User: The target is a putative quinol monooxygenase from Bacteroidota.

Target sequence: MNINLTAIIKSTEGNSDAMKALLLELLADSRKESACIQYDLHQDRENRNVFLFHEIWENQEGLDLHNSQPHIARFVSESVHIIDGPVIIHNTEKLA

Starting nanobody, numbered sequentially along the chain: QVQLVETGGGLVQPGGSLRLSCAASGFTFSKRHMGWARQVPGKGLEWVSYISNGGIIDYQDSVKGRFTISRDNAKSTVYLQMNSLKPEDTAVYYCATWGVDWEEGEFDVSWGQGTQVTVSS

Backbone model:
């Protein structure tokens, strides 16, 4: 069963451009993972500090492996001073 | 409450060795990825090494062959064995943990307070 996620990331004030650059690098690396079906990045039009990933993974094993990848460890390290709070994750059921 | 406490830092001569420890509490250690990052003076925070909850390990290129990360799930502790230390390894070393908390709906990252490593003759 495919895993459908929406992840919400917030940058601190003044750091939205830096966060966007980091998230685009993360996106490029994540899309190379064999279990990654979709990994799309959106930025909120009203609050430019808010970013959303819309992700589809083949299965739970693939998602678990994604979270153990070097590009995730790099994101964790490089975002520490520009991230505002935890990444919020919604594990969703696709209704339509 | 998540807590990470680093120990084992200190002053060492070039070519020397140190072993860092990071004692963790407040979460299910075996389910979390663990890693080390360092703050080199005048630079941003850079990752050093990580070990996943499933035992996947990687290192920044500059430390490969010299540093070894390991974890002891029974003791809720992650280690960084640092051999053949160089002056450029001088930094504050921070332990980190991350993972998805499905109950809270978060990708959670927590950091320790850091331990100073100084490599100088």
């Amino acid at each position: 069963m495919n895993i459908n996620l929406t992840a919400i990331i917030k940058s601190t004030e003044g750091n939205s451009d830096a966060m966007k650059a980091l998230l685009l690098e993360l996106l490029a690396d994540s899309r190379k993972e064999s279990a990654c079906i979709q990994y799309d990045l959106h930025q909120d039009r009203e609050n430019r500090n808010v970013f959303l990933f819309h992700e589809i993974w083949e299965n739970q094993e693939g998602l678990d492996l994604h979270n153990s990848q070097p590009h995730i460890a790099r994101f964790v390290s490089e975002s520490v001073h520009i991230i505002d709070g935890p990444v919020i994750i919604h594990n969703t059921e696709k209704l339509a | 409450q998540v807590q990470l406490v680093e120990t084992g830092g200190g002053l060492v001569q070039p070519g020397g060795s140190l072993r860092l420890s990071c004692a963790a509490s407040g979460f299910t250690f075996s389910k979390r990825h663990m890693g080390w990052a360092r703050q080199v003076p005048g630079k941003g925070l850079e990752w050093v090494s990580y070990i996943s909850n499933g035992g996947i390990i990687d290192y920044q290129d500059s430390v490969k062959g010299r540093f070894t990360i390991s974890r002891d799930n029974a003791k809720s502790t992650v280690y960084l064995q640092m051999n053949s230390l160089k002056p450029e390894d001088t930094a504050v070393y921070y332990c980190a943990t991350w993972g998805v908390d499905w109950e809270e709906g978060e990708f959670d990252v927590s950091w320790g307070q850091g331990t100073q490593v100084t490599v100088s003759s």

Reply: All structures here are computer models, and the effects on binding are predicted from them rather than measured.

User: What does Trp98→Leu do in the nanobody's CDR3?

Reply: It is predicted to diminish binding greatly. Leucine still meets target Ala73 and Val76 but cannot make tryptophan's hydrogen bond to the target Asn67 backbone. The pose shifts, and binder Gly105 loses its backbone bond to target Ile89. The starting design remains the parent, on which mutations are made.

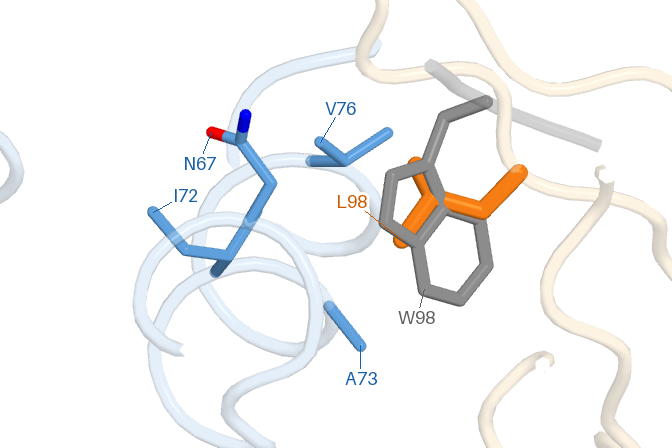
Trp98→Leu, with the old side chain gray, the new one orange, and target Asn67, Ile72, Ala73 and Val76 blue. The close-ups each come from a single predicted structure, whose polar contacts are dashed; the discussion ignores those that don't recur across predictions.

User: And Phe107→Val, in the same loop?

Reply: Predicted binding is about unchanged, so the parent stays. Valine gives up the ring's contacts with target Ile72 and Val76 but keeps the backbone hydrogen bond to target Val87, which may matter more.

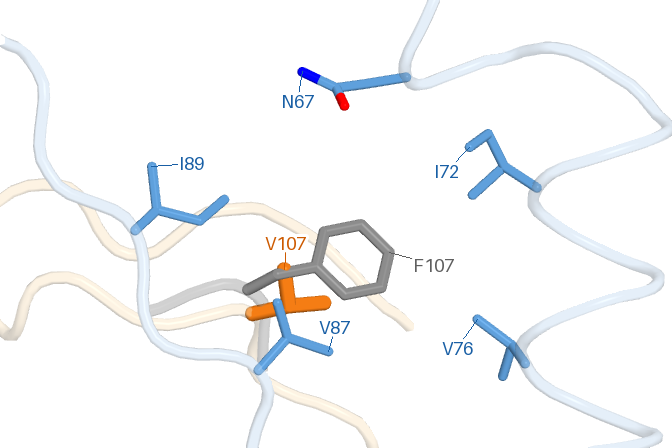
Phe107→Val beside target Ile72, Val76, Val87 and Ile89.

User: How does Tyr50→Asp + Ser52→Asp fare in CDR2?

Reply: The calculation is largely indifferent, and the pair is dropped. Binder Asp50 keeps target Ala73 but loses tyrosine's contact with target Pro70 and its bond to the Ser68 backbone. Binder Asp52 only grazes that serine, which Ser52 rested against.

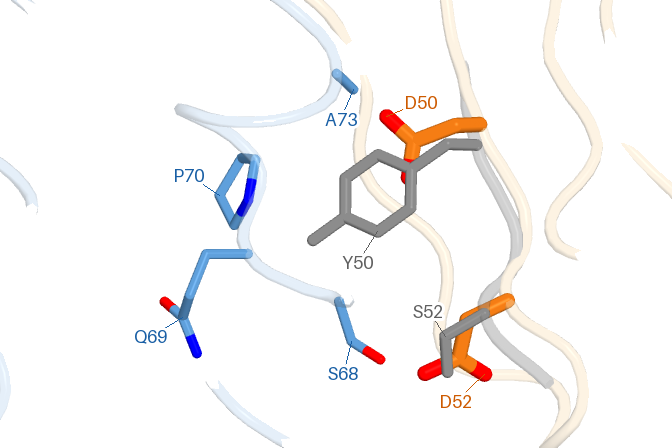
Tyr50→Asp + Ser52→Asp near target Ser68, Pro70 and Ala73.

User: What about Gly105→Tyr in CDR3?

Reply: This candidate is disfavored by the calculation and set aside. Both residues make the same backbone hydrogen bond with target Ile89, and the ring adds no contact, so the contacts leave the decline unexplained.

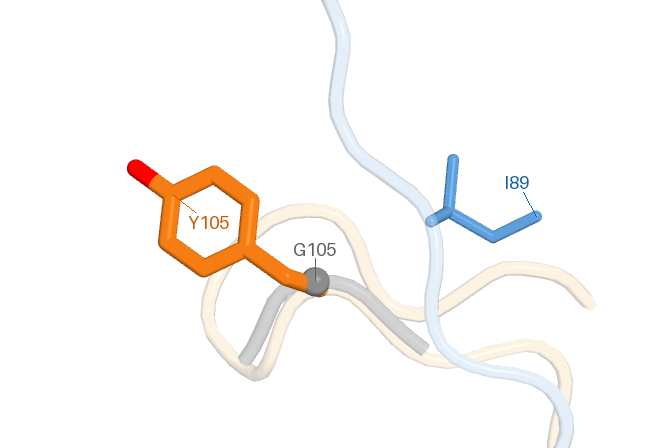
Gly105→Tyr next to target Ile89.

User: What comes of Ile56→Leu + Glu106→Ile?

Reply: The pair is predicted to boost binding and becomes the parent. CDR2 position 56 still only brushes target Leu65 and Ser68, while CDR3 position 106 still lies against target Pro86. Isoleucine may suit that nonpolar ring better than charged glutamate does, but neither mutation can be credited alone.

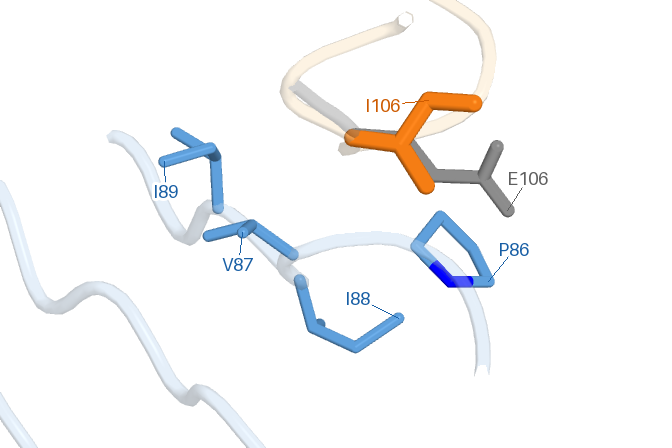
Glu106→Ile alongside target Pro86, Val87, Ile88 and Ile89.

User: And Val100→Ile in CDR3?

Reply: It makes little difference to predicted binding, and valine stays. Valine skims target Asn67 and Ile89, whereas the longer isoleucine settles against target Leu63 and Asn67. Closer contact does not always pay.

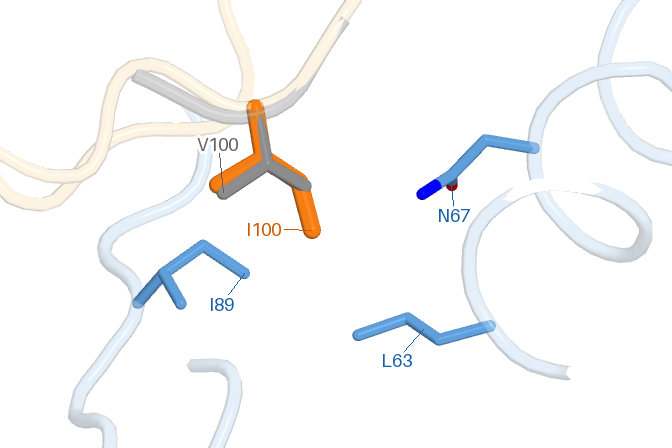
Val100→Ile among target Leu63, Asn67 and Ile89.

User: What does Asp58→Glu do in CDR2?

Reply: Predicted binding holds level, so the parent stands. Both side chains carry a negative charge and touch target Pro70, and the extra length finds no new partner.

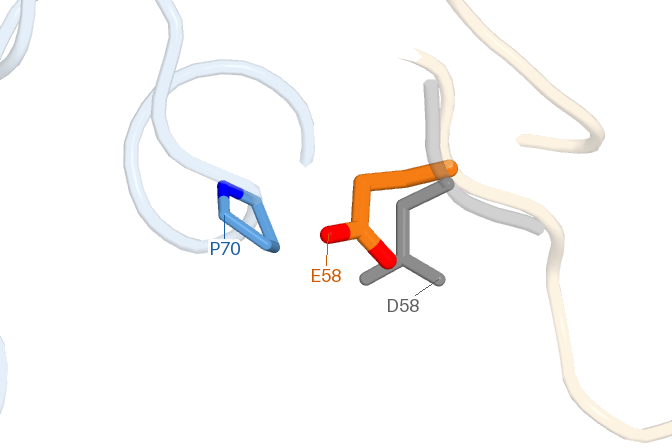
Asp58→Glu beside target Pro70.

User: And Asp58→Tyr?

Reply: The calculation favors it, and it is carried forward. Tyrosine gives up target Pro70 and has no stable partner in this model. However, binder framework Trp47 leaves target Arg74, meets target Val76, and hydrogen-bonds to the target's Ser77 and Ala73 backbone. Binder Tyr50 meanwhile loses its hold on target Ser68. The benefit may therefore be indirect, through a resettling of the interface.

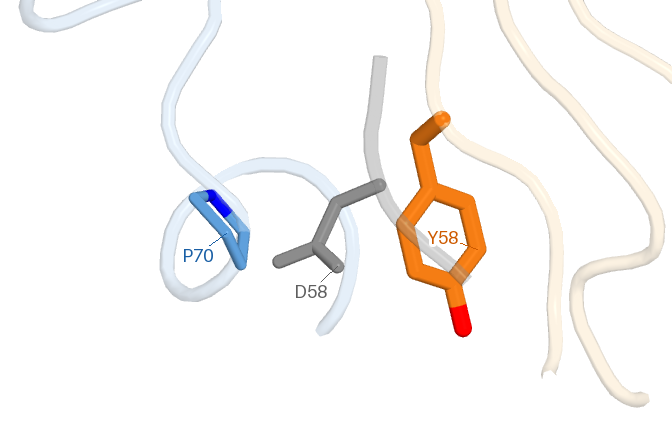
Asp58→Tyr with target Pro70.

User: How does His33→Asn fare in CDR1?

Reply: It is predicted to boost binding and joins the parent. Histidine at this stage simply leans on target Asn67 and Ser68, while asparagine hydrogen-bonds to the former's backbone and to the serine. A compact amide plausibly fits this polar patch better.

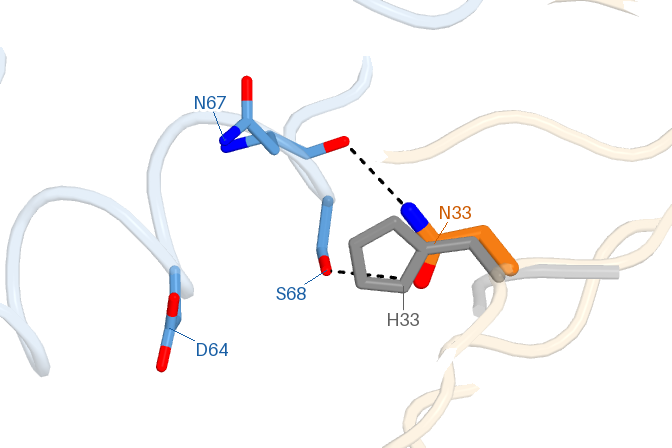
His33→Asn near target Asp64, Asn67 and Ser68.

User: What about Asn53→Asp + Ile106→Tyr?

Reply: Together they are predicted to diminish binding, and neither is kept. CDR2 position 53 hardly reaches target Ser68 either way. Binder Tyr106 keeps target Pro86 and adds Ile88, but binder Phe107 loses target Asn67. The new charge or the larger ring could be responsible.

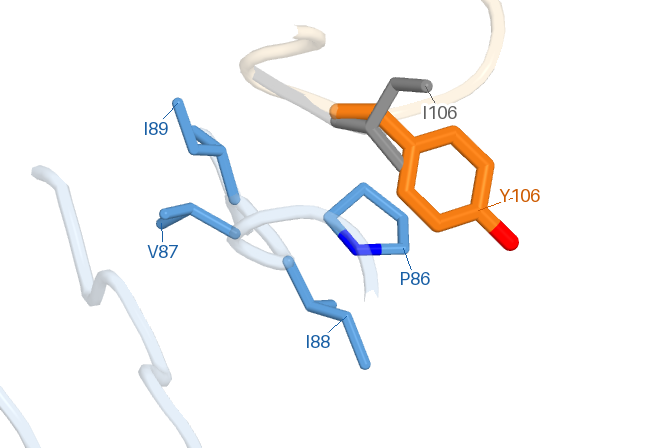
Ile106→Tyr alongside target Pro86, Val87, Ile88 and Ile89.

User: What happens with Leu56→Val?

Reply: This candidate ties with the parent in the calculation and is not adopted. The shorter side chain loses a faint touch on target Leu65, and binder Asn33 loses its bond to target Ser68, apparently at little cost.

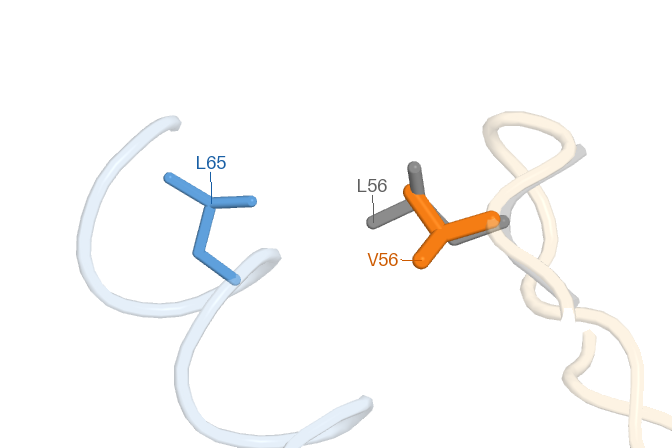
Leu56→Val near target Leu65.

User: What does Trp98→Leu do in the current parent?

Reply: It is strongly disfavored by the calculation, so tryptophan stays. Leucine retains target Val76 but loses target Ala73 and the Asn67 backbone bond. Binder Trp47 and Phe107 also lose target Val76, and new hydrogen bonds from binder Tyr50 do not compensate. Large declines in both backgrounds suggest that the indole, a broad ring that also donates a hydrogen bond, anchors the interface.

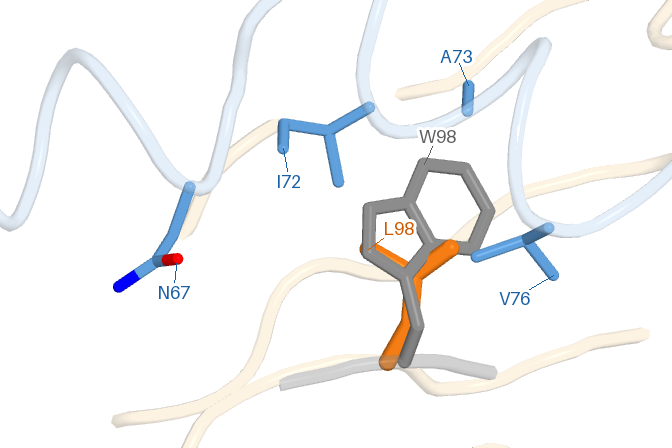
Trp98→Leu beside target Asn67, Ile72, Ala73 and Val76.

User: And Leu56→Met?

Reply: No real change in binding is predicted, and leucine remains. Methionine, like leucine, only grazes target Leu65, consistent with a peripheral position that accepts several nonpolar residues.

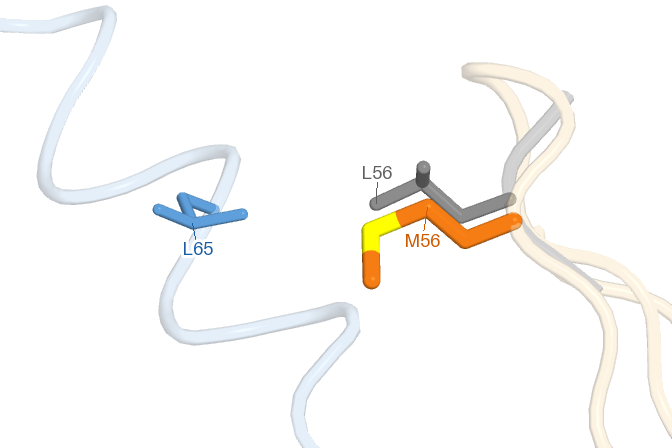
Leu56→Met near target Leu65.

User: How does Asn33→Leu + Phe107→Tyr fare?

Reply: The calculation disfavors the pair, leaving the parent in place. Binder Leu33 touches target Ser68, but its nonpolar side chain cannot keep asparagine's hydrogen bonds. Binder Tyr107 gains a hydrogen bond to target Asn67 while losing target Ile72 and Val76. Valine at 107 shed those same contacts without a clear penalty, which hints at position 33 as the cause without isolating it.

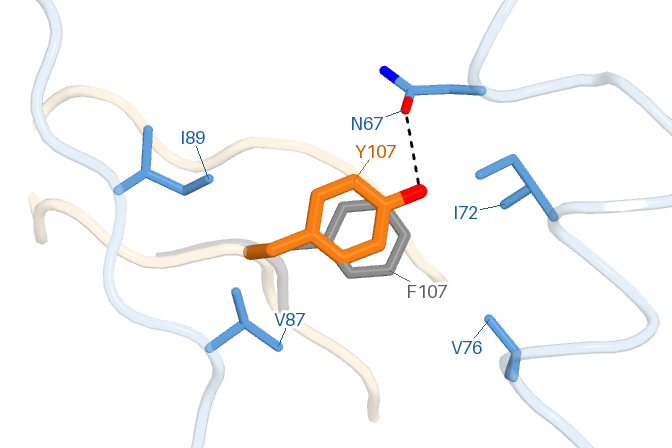
Phe107→Tyr among target Asn67, Ile72, Val76, Val87 and Ile89.

User: What about Gly105→Arg?

Reply: Predicted binding is much the same, so glycine is retained. The backbone bond to target Ile89 persists, with nothing added. Since arginine is tolerated, size alone seems not to explain the earlier tyrosine result.

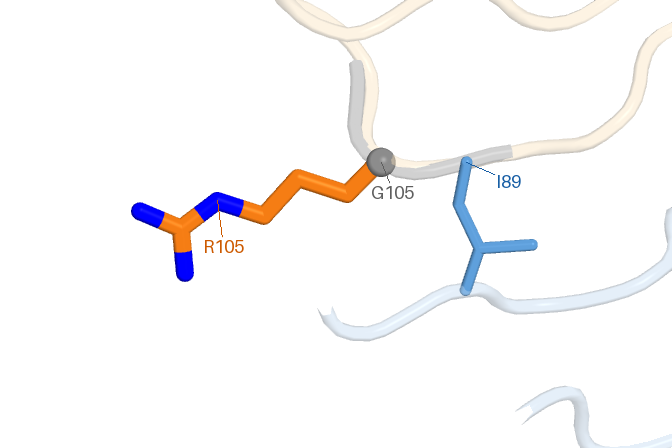
Gly105→Arg next to target Ile89.

User: What does Tyr50→Asn do?

Reply: It is predicted to boost binding and is kept. The parent's tyrosine touches only target Ala73; asparagine preserves that contact and restores a hydrogen bond to the target Ser68 backbone. In the binder framework, Leu45 reaches target Ser77, and Trp47 trades target Val76 and its Ala73 bond for target Pro70 and Arg74. Binder Asn33 loses its bond to target Ser68. The short amide may help both directly and by letting its neighbors resettle.

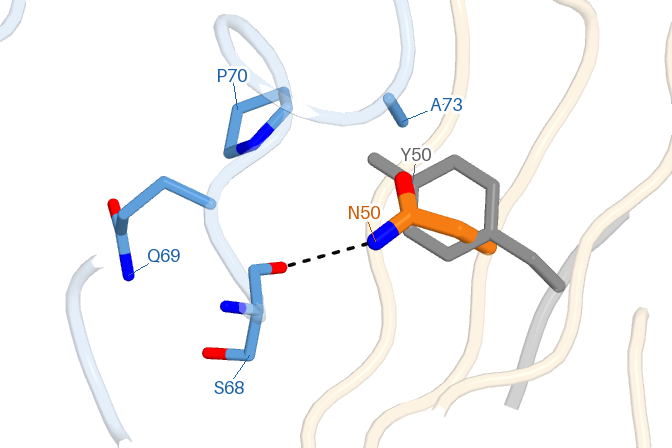
Tyr50→Asn beside target Ser68, Gln69, Pro70 and Ala73.

User: Which candidate is best overall?

Reply: The one carrying His33→Asn + Tyr50→Asn + Ile56→Leu + Asp58→Tyr + Glu106→Ile. It is predicted to bind far better than the start, with a confidently modelled interface in which binder Tyr58 now touches target Pro70 and hydrogen-bonds to target Gln69.

Final sequence: QVQLVETGGGLVQPGGSLRLSCAASGFTFSKRNMGWARQVPGKGLEWVSNISNGGLIYYQDSVKGRFTISRDNAKSTVYLQMNSLKPEDTAVYYCATWGVDWEEGIFDVSWGQGTQVTVSS

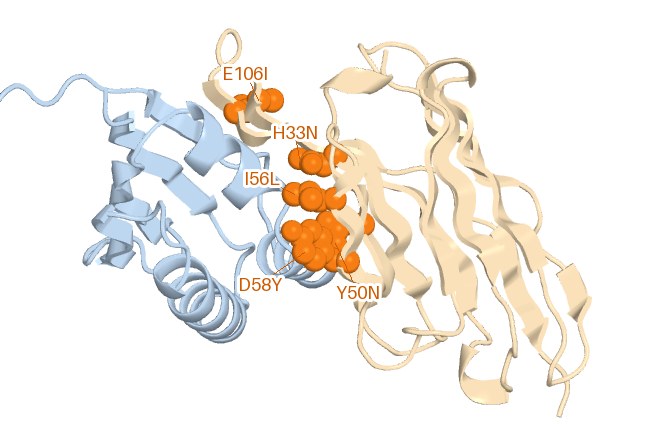
The final complex, with the target pale blue, the binder pale orange, and side chains that differ from the start as orange spheres.

User: What does this target want from a binder?

Reply: The predictions favor tryptophan at binder position 98 above all, covering the target helix at Ile72, Ala73 and Val76 while bonding to the target Asn67 backbone. They also favor small amides at binder positions 33 and 50, facing the backbone of target Asn67 and Ser68, and tyrosine over an acidic residue at binder position 58. The framework's Leu45, Trp47 and Trp111 add bulky hydrophobic cover along the helix, though no candidate varies them.

In CDR3, positions 105 and 107 hold target Ile89 and Val87 through backbone hydrogen bonds. Glycine or arginine serves at 105, and phenylalanine or valine at 107. Isoleucine at binder position 106 is supported only as part of a pair.

The predictions argue against Trp98→Leu and Gly105→Tyr, and against the combinations Asn53→Asp + Ile106→Tyr and Asn33→Leu + Phe107→Tyr. They show little to gain from swapping similar nonpolar side chains at binder positions 56 and 100.